# A nanobody at a site of strands and helices

Let us begin with a glutamate, a negative charge set between two isoleucines on a largely hydrophobic strand. It belongs to our target, a tryptophan synthase beta chain-like PALP domain-containing protein from Bacteroidota.

Here is the target: MSSLNSKSLKKGIICSSASNHAQGVAYACNKLNVKGIIYMPITTPLQKIDQVNYFGKKSIEIILTGNTYDGAQQAAMAHSIESNIEFINPFDDLKVIEGPATVGM

And here is the starting binder, a nanobody: EVQLVESGGGLVQPGGSLRLSCAASGFTIRYTLMAWFRQAPGKEREGVSGITVIRNKPYYADSVKGRFTISSDNAKNTVYLQMNSLRPEDTAVYYCARRRGISLGGDWSEGYDYWGKGTLVTVSS

A model of the two together, with the target as the first chain:
């Protein structure tokens, strides 16, 4: 089991998603006052982009890239490595439990 | 390779108008936040106007609201700044900039990673 430490949270988080999981991440970032960078494919419907922005308020930025979820995810992981910002896979975290416990090491 | 090429600068009298263009290549402006900044001699560079292109959502510095209008053309991959009612204090080099991240609630004037070379605007009698 693992969790984000406070040093990682200061830099914010990066994830990739194009659906309801993105909204959950955005809401959590806003509630916890953590900066979130959410990679979404360019095919993401505008309504879903708007909902992610609504829940994330000032705490998130959306980067639209990739023709598919895999393309957006690859870009997110590259950014995470380049900038040393923690990459969060919301599908794995949300599927396993209602909290941040994950084997993300 | 990412490039931003500004054009449309020049000499204009107070009260006049100019339209700046920023032609982008190496990326699609639709998925970005595009902006104009300016820097007068001896001053720090400041944000003038920005646009979240996919939502056509503009942002303006208080000093230019009502006088300047930002717009975009996805087909030409180009951003425009229509500057009306120009004043001598608008004299500056105007730069186009790109930011990959978009947000509706954040500070639109920060986080830019690519910049053009600028176009000079001089407002003088």
């Amino acid at each position: 089991m693992s969790s984000l430490n406070s040093k990682s949270l200061k830099k914010g988080i990066i994830c990739s998603s194009a659906s309801n999981h993105a909204q959950g991440v955005a809401y959590a970032c806003n509630k916890l006052n953590v900066k979130g960078i959410i990679y979404m494919p360019i095919t993401t419907p505008l309504q879903k982009i708007d909902q992610v922005n609504y829940f994330g308020k000032k705490s998130i930025e959306i980067i639209l890239t990739g023709n598919t979820y895999d393309g957006a995810q690859q870009a997110a992981m590259a950014h995470s490595i380049e900038s040393n910002i923690e990459f969060i896979n919301p599908f794995d975290d949300l599927k396993v439990i209602e909290g941040p416990a994950t084997v993300g090491m | 390779e990412v490039q931003l090429v500004e054009s449309g600068g020049g000499l204009v009298q107070p009260g006049g108008s100019l339209r700046l263009s920023c032609a982008a290549s190496g990326f699609t402006i639709r998925y970005t936040l595009m902006a104009w900044f300016r820097q007068a001699p001896g001053k720090e560079r400041e944000g003038v106007s920005g646009i979240t292109v996919i939502r056509n959502k503009p942002y303006y510095a208080d000093s230019v609201k009502g006088r300047f209008t930002i717009s975009s053309d996805n087909a030409k991959n180009t951003v425009y700044l229509q500057m009306n009612s120009l004043r001598p204090e608008d004299t500056a080099v105007y730069y186009c900039a790109r930011r990959r991240g978009i947000s509706l609630g954040g500070d639109w004037s920060e986080g830019y990673d690519y910049w053009g070379k600028g176009t000079l605007v001089t407002v003088s009698s």

Every structure and binding outcome here is computed, and none is measured in an experiment. Numbering runs sequentially along each chain, without an antibody scheme.

At the start, the binder's CDR3 loop lies along that strand. Its Arg99 forms a salt bridge with our glutamate, Glu61, while Arg100, Ile102 and Ser103 also meet the strand and Leu104 reaches the target's Asn53 on a helix. From CDR2, Ile54 and Arg55 meet the same helix, and from CDR1, Tyr31 covers a hydrophobic patch. Each mutant is made from the running best and compared with it.

## CDR2 and the helix

Predicted binding affinity following R55Y turns out essentially unchanged. The binder's Arg55 forms a salt bridge with the target's Asp50. Tyrosine hydrogen-bonds to that aspartate instead and rests against both it and Leu46. Elsewhere, the binder's Gly101 gains a backbone hydrogen bond to the target's Glu61, while Ser103 loses contact with it. The gains plausibly offset the losses, and Arg55 stays.

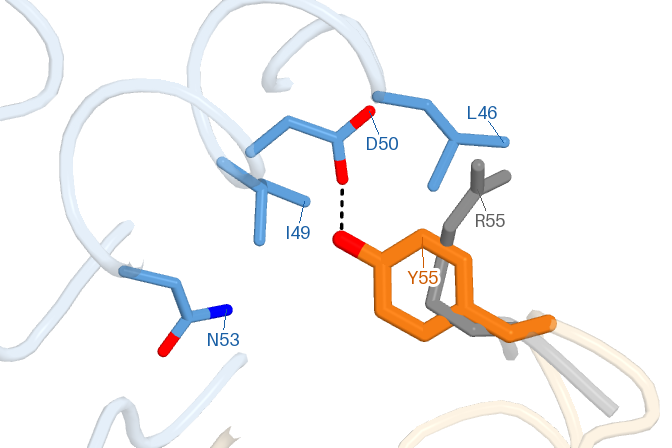
R55Y beside the target's Leu46 and Asp50, with the old side chain in gray, the new one in orange and target residues in blue. The close-ups each come from a single predicted structure, whose polar contacts are dashed; some don't hold up in repeat predictions, and the text doesn't count them.

Think of I54W as a large downgrade to predicted binding. The binder's Ile54 sits against the target's Leu46, a pairing of compact hydrophobic side chains. With tryptophan, the nanobody cannot be placed reliably on the target. The indole may be too bulky here, though we have no dependable contacts to confirm that.

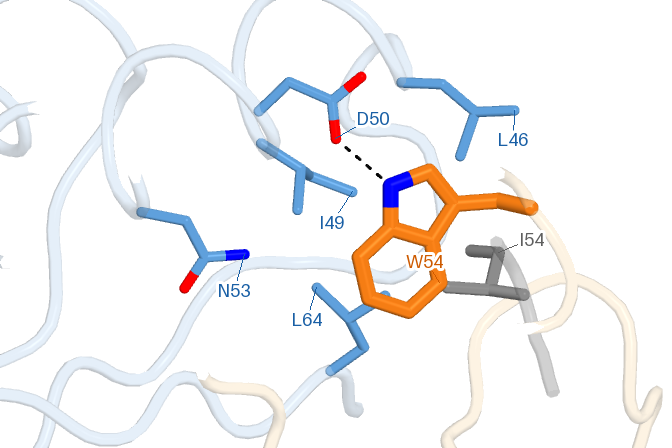
I54W near the target's Leu46, Ile49 and Leu64.

## CDR3 and the neighboring hydrophobic patch

Relative to the running best, L104M makes the modelled interaction neither stronger nor weaker. Where the binder's Leu104 leans on the target's Asn53, methionine only grazes Asn53, Lys57, Lys58 and Ile60. The flexible chain seems to spread its contact thinly for no net gain, so leucine remains.

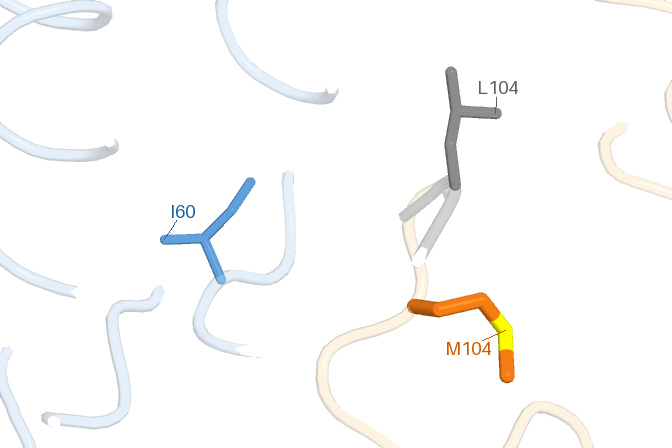
L104M near the target's Ile60, with the old binder laid onto the new pose.

Computed affinity following I102L turns out lower. The binder's Ile102 makes a backbone-to-backbone hydrogen bond with the target's Ile62 and nestles against Ile62 and Leu64. Leucine keeps the bond and the Leu64 contact but loses the packing with Ile62, and the binder's Ser103 comes away from the target's Glu61. Since leucine and isoleucine are isomers, we can suspect that the position of the branch matters.

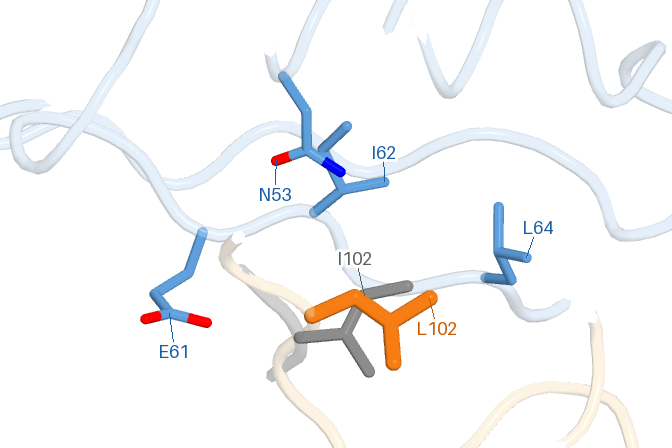
I102L beside the target's Glu61, Ile62 and Leu64.

Think of Y31F as neutral for predicted binding. The binder's Tyr31 lies over the target's Ile42 and Leu64, and phenylalanine does the same. That suggests the ring does the work on this nonpolar surface, with little help from the hydroxyl. The running best keeps its tyrosine.

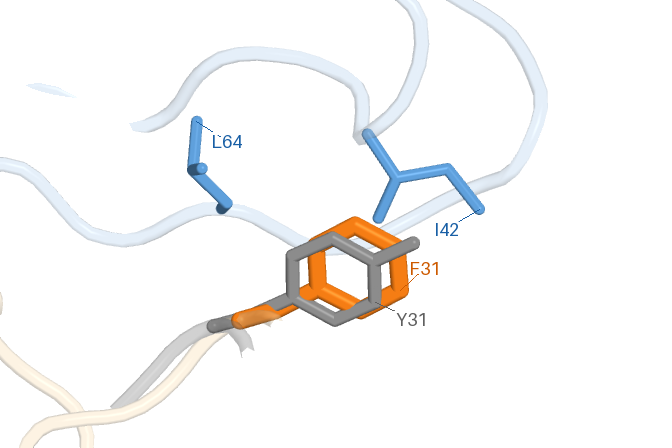
Y31F with the target's Ile42 and Leu64.

Relative to the running best, S103W makes the predicted interaction weaker. The binder's small Ser103 touches the target's Glu61. Tryptophan instead hydrogen-bonds to the target's backbone at Lys57 and Ile60 and presses against Lys58 and Ile60. These contacts look attractive and do not explain the decline; perhaps accommodating so large a ring strains the loop.

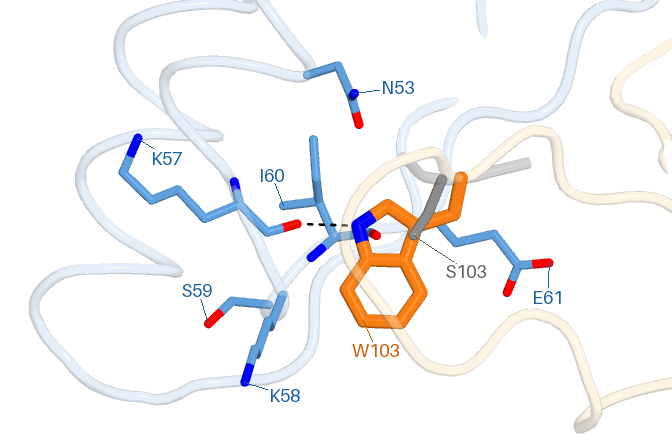
S103W among the target's Lys57, Lys58, Ile60 and Glu61.

Predicted affinity following L104F turns out higher. The binder's leucine reaches only the target's Asn53, whereas phenylalanine lies against Asp50 and Asn53 and adds a backbone hydrogen bond to Asn53. Those residues are about a helical turn apart, and a flat ring may help seat this version of the loop by spanning them. This mutant becomes the running best, so Phe104 is carried forward.

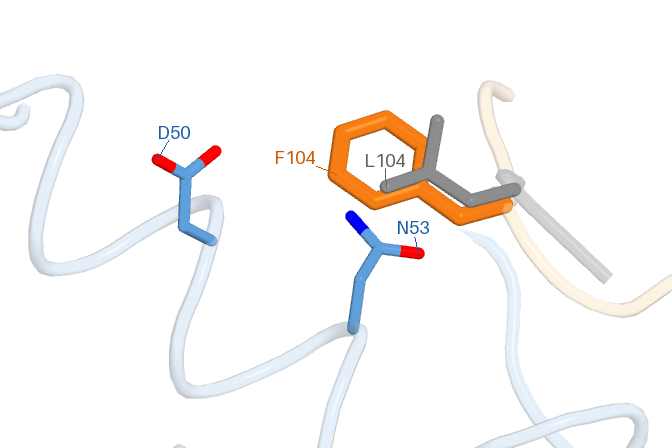
L104F beside the target's Asp50 and Asn53.

Think of I102V as a major downgrade to modelled binding. In the new running best, the binder's Ile102 still has its backbone bond and its packing with the target's Ile62. With valine, no trustworthy arrangement of the complex emerges. Valine keeps isoleucine's branching but is a carbon shorter, so reach probably matters as well as shape.

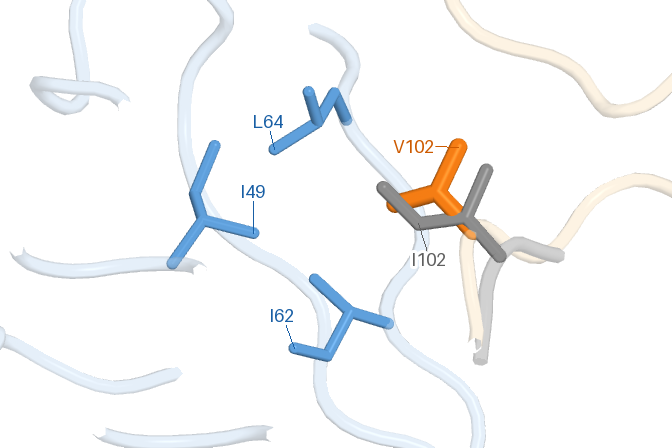
I102V near the target's Ile49, Ile62 and Leu64.

Relative to the running best, I102L, now alongside Phe104, makes the predicted interaction much weaker. Locally, leucine keeps the backbone bond to the target's Ile62, touches Ile62 and Leu64, and adds a backbone hydrogen bond to Glu61. But the binder's Phe104 loses its hold on the target's Asp50 and Asn53, hydrogen bond included. A reasonable inference is that fitting leucine against the strand shifts the loop off the helix.

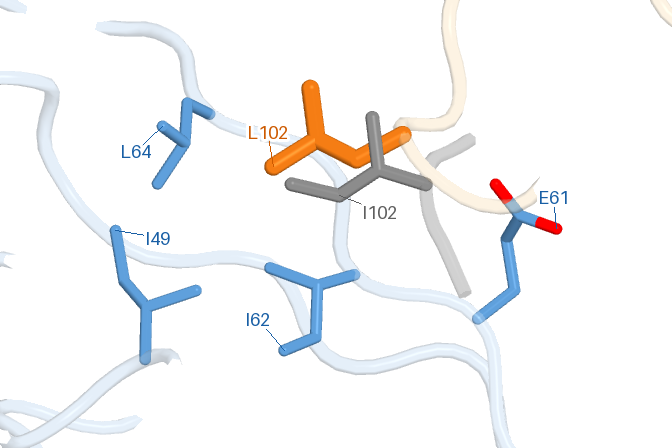
I102L with the target's Ile49, Glu61, Ile62 and Leu64.

Computed affinity following Y31M turns out far lower. The binder's Tyr31 covers the target's Ile42 and Leu64, while the methionine mutant has no reliable placement. Recall that phenylalanine is tolerated here. Together, these mutants suggest that the patch needs a broad, rigid ring, and that a flexible hydrophobic chain is insufficient.

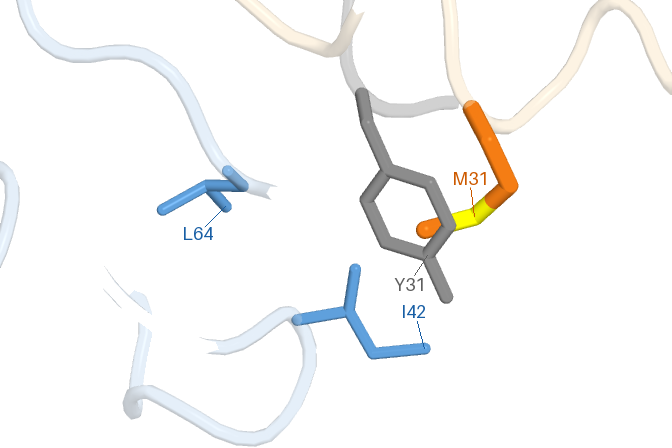
Y31M beside the target's Ile42 and Leu64.

## CDR3 between helix and strand

Think of G105Y as an upgrade to predicted binding. With no side chain, the binder's Gly105 only brushes the target's Lys57 and Lys58. Tyrosine settles against both lysines and against Asn53 and Tyr54 on the helix. Lysine has a long hydrocarbon stem that suits an aromatic face, so the gain plausibly comes from covering surface that glycine leaves open. Tyr105 joins Phe104 in the running best.

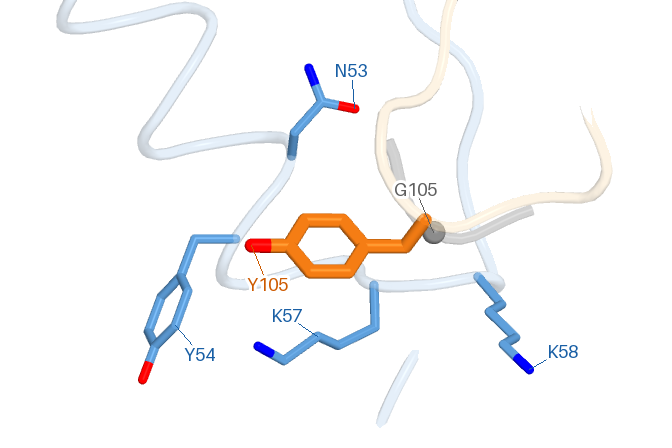
G105Y among the target's Asn53, Tyr54, Lys57 and Lys58.

Relative to this running best, I102S makes the modelled interaction far weaker. The binder's isoleucine holds the target's Ile62 through both backbone and side chain; with serine, the position of the nanobody becomes uncertain. Serine could in principle make the same backbone bond, which points to the missing hydrophobic side chain as the likely cause.

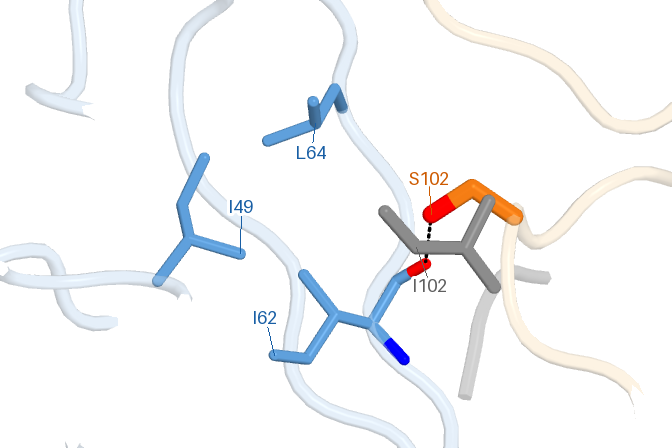
I102S near the target's Ile49, Ile62 and Leu64.

Predicted affinity following R99Y turns out much lower. Here we return to the target's Glu61 and its salt bridge with the binder's Arg99. Tyrosine has no positive charge to offer, and the mutant yields no dependable complex. Notice that the same exchange is tolerated at binder position 55, so the salt bridges appear to differ in importance.

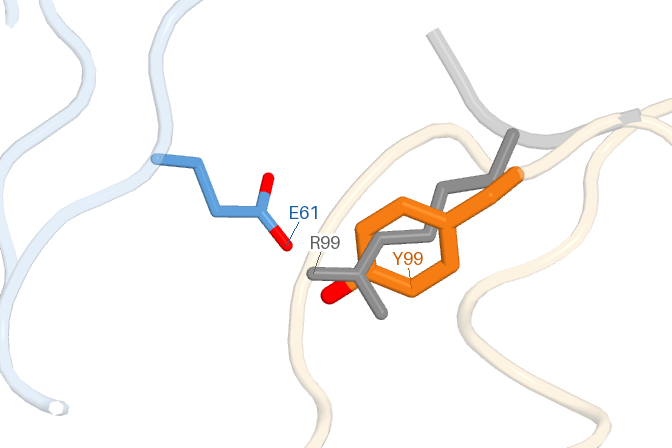
R99Y near the target's Glu61, with the mutant laid onto the earlier design's pose.

Think of F104L as a neutral substitution for computed binding. Back at leucine, this binder position gives up the target's Asp50 but keeps its contact and backbone hydrogen bond with Asn53. The binder's Arg55, which by now also leans on the target's Leu46, shifts that packing to Asp50. With Tyr105 present, the loop may depend less on a ring at 104 than it does with glycine next door. Phe104 stays in the running best.

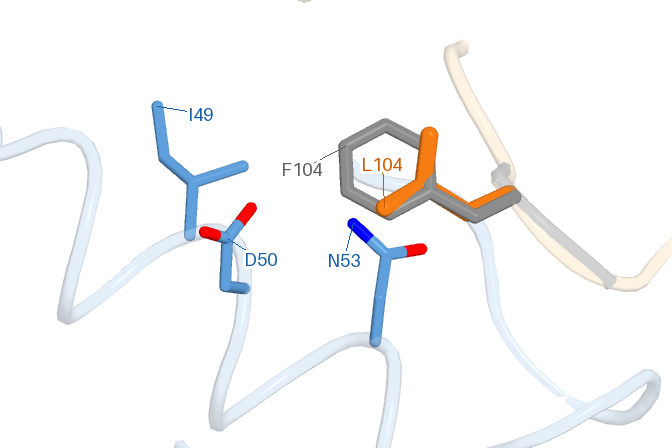
F104L beside the target's Ile49, Asp50 and Asn53.

Relative to the running best, S103V leaves the predicted interaction about as strong as before. The binder's Ser103 now hydrogen-bonds to the backbone of the target's Ile60. Valine replaces that with a backbone hydrogen bond to Glu61 and packing against Glu61 and Ile62. Meanwhile, on the target's helix, Leu46 loses the binder's Arg55, Tyr54 loses Tyr105, and Asn53 loses its hydrogen bond with Phe104. Gains on the strand seem to cancel losses on the helix, and serine remains.

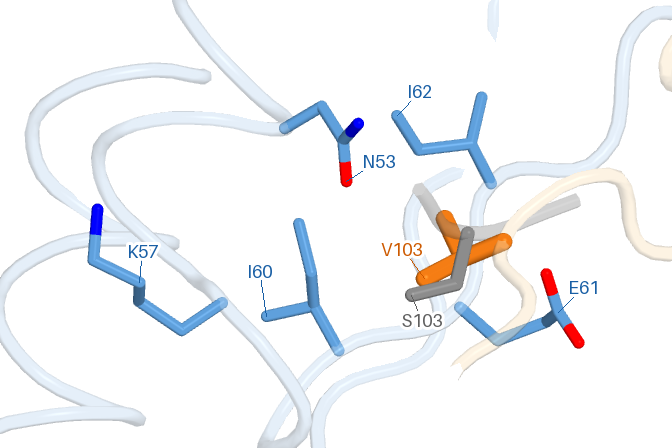
S103V with the target's Ile60, Glu61 and Ile62.

Modelled affinity following R99S turns out far lower. The salt bridge to the target's Glu61 disappears, and serine finds no lasting contact. The binder's Arg100 picks up the target's His79, but Phe104 loses its contact with Asp50 and its hydrogen bond to Asn53, and Tyr105 parts from Tyr54. As both a large and a small uncharged replacement fare badly, Arg99's charge pairing probably steadies the whole loop.

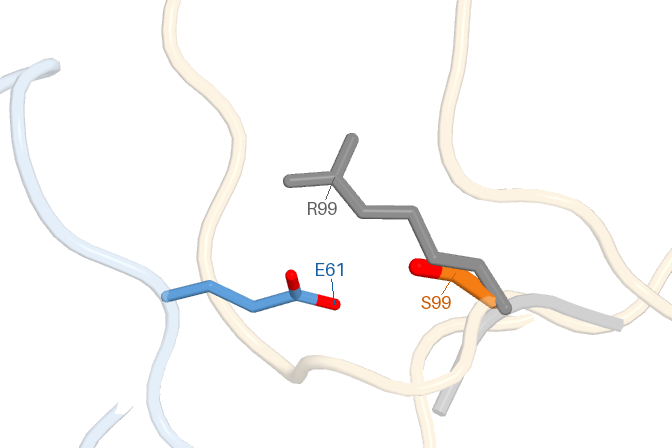
R99S beside the target's Glu61.

## CDR2 and the start of the helix

Think of I54R as a large downgrade to predicted binding. Like the binder's Ile54, arginine touches the target's Leu46, and it adds hydrogen bonds to the backbone of Ile42 and Thr44, while the binder's Arg55 loses its own contact with Leu46. These contacts alone do not explain so large a drop. Remembering tryptophan, we can infer that this spot suits a compact side chain, and partly burying a charge may add to the cost. Ile54 stays.

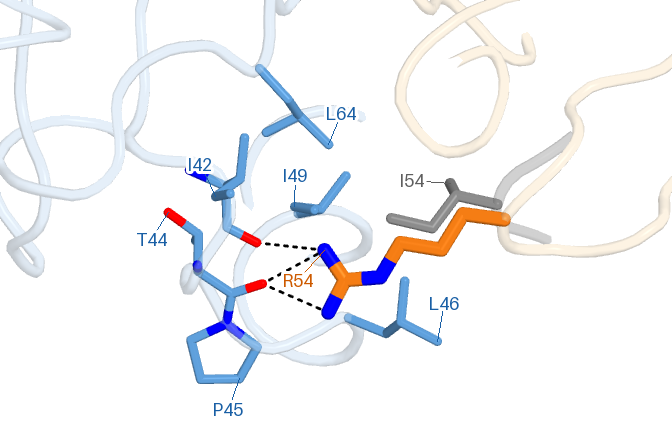
I54R among the target's Ile42, Thr44, Pro45 and Leu46.

## The whole interface

The best design overall carries L104F and G105Y. It is predicted to bind far better than the starting nanobody, with moderate confidence in the modelled interface.

Here is its sequence: EVQLVESGGGLVQPGGSLRLSCAASGFTIRYTLMAWFRQAPGKEREGVSGITVIRNKPYYADSVKGRFTISSDNAKNTVYLQMNSLRPEDTAVYYCARRRGISFYGDWSEGYDYWGKGTLVTVSS

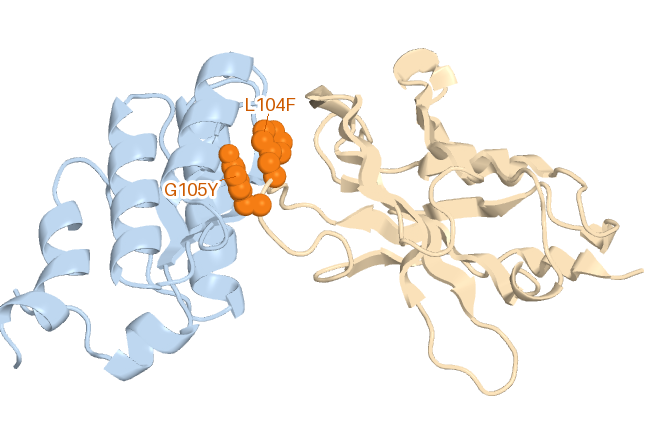
The final complex, with the target in pale blue, the binder in pale orange and the side chains from L104F and G105Y as orange spheres.

So what does this target want from a binder? Along the strand, the predictions favor arginine at binder position 99, pairing with the target's Glu61, and isoleucine at 102, meeting the target's Ile62 with both backbone and side chain. They favor an aromatic ring at binder position 31, either tyrosine or phenylalanine, over the target's Ile42 and Leu64, and a compact hydrophobic residue at 54 against the target's Leu46.

Along the helix and the loop that follows, they favor tyrosine at binder position 105, covering the target's Asn53, Tyr54, Lys57 and Lys58. Phenylalanine suits binder position 104, although leucine does about as well once Tyr105 is present. There is also latitude at 55, for arginine or tyrosine, and at 103, for serine or valine.

The predictions argue against tryptophan at binder positions 54 and 103, arginine at 54, and losing the ring at 31 or the charge at 99. At 102, they disfavor even isoleucine's close relatives, leucine and valine. And when a substitution offers new hydrogen bonds, look at its neighbors too, because at this site a local gain can come with lost contacts elsewhere.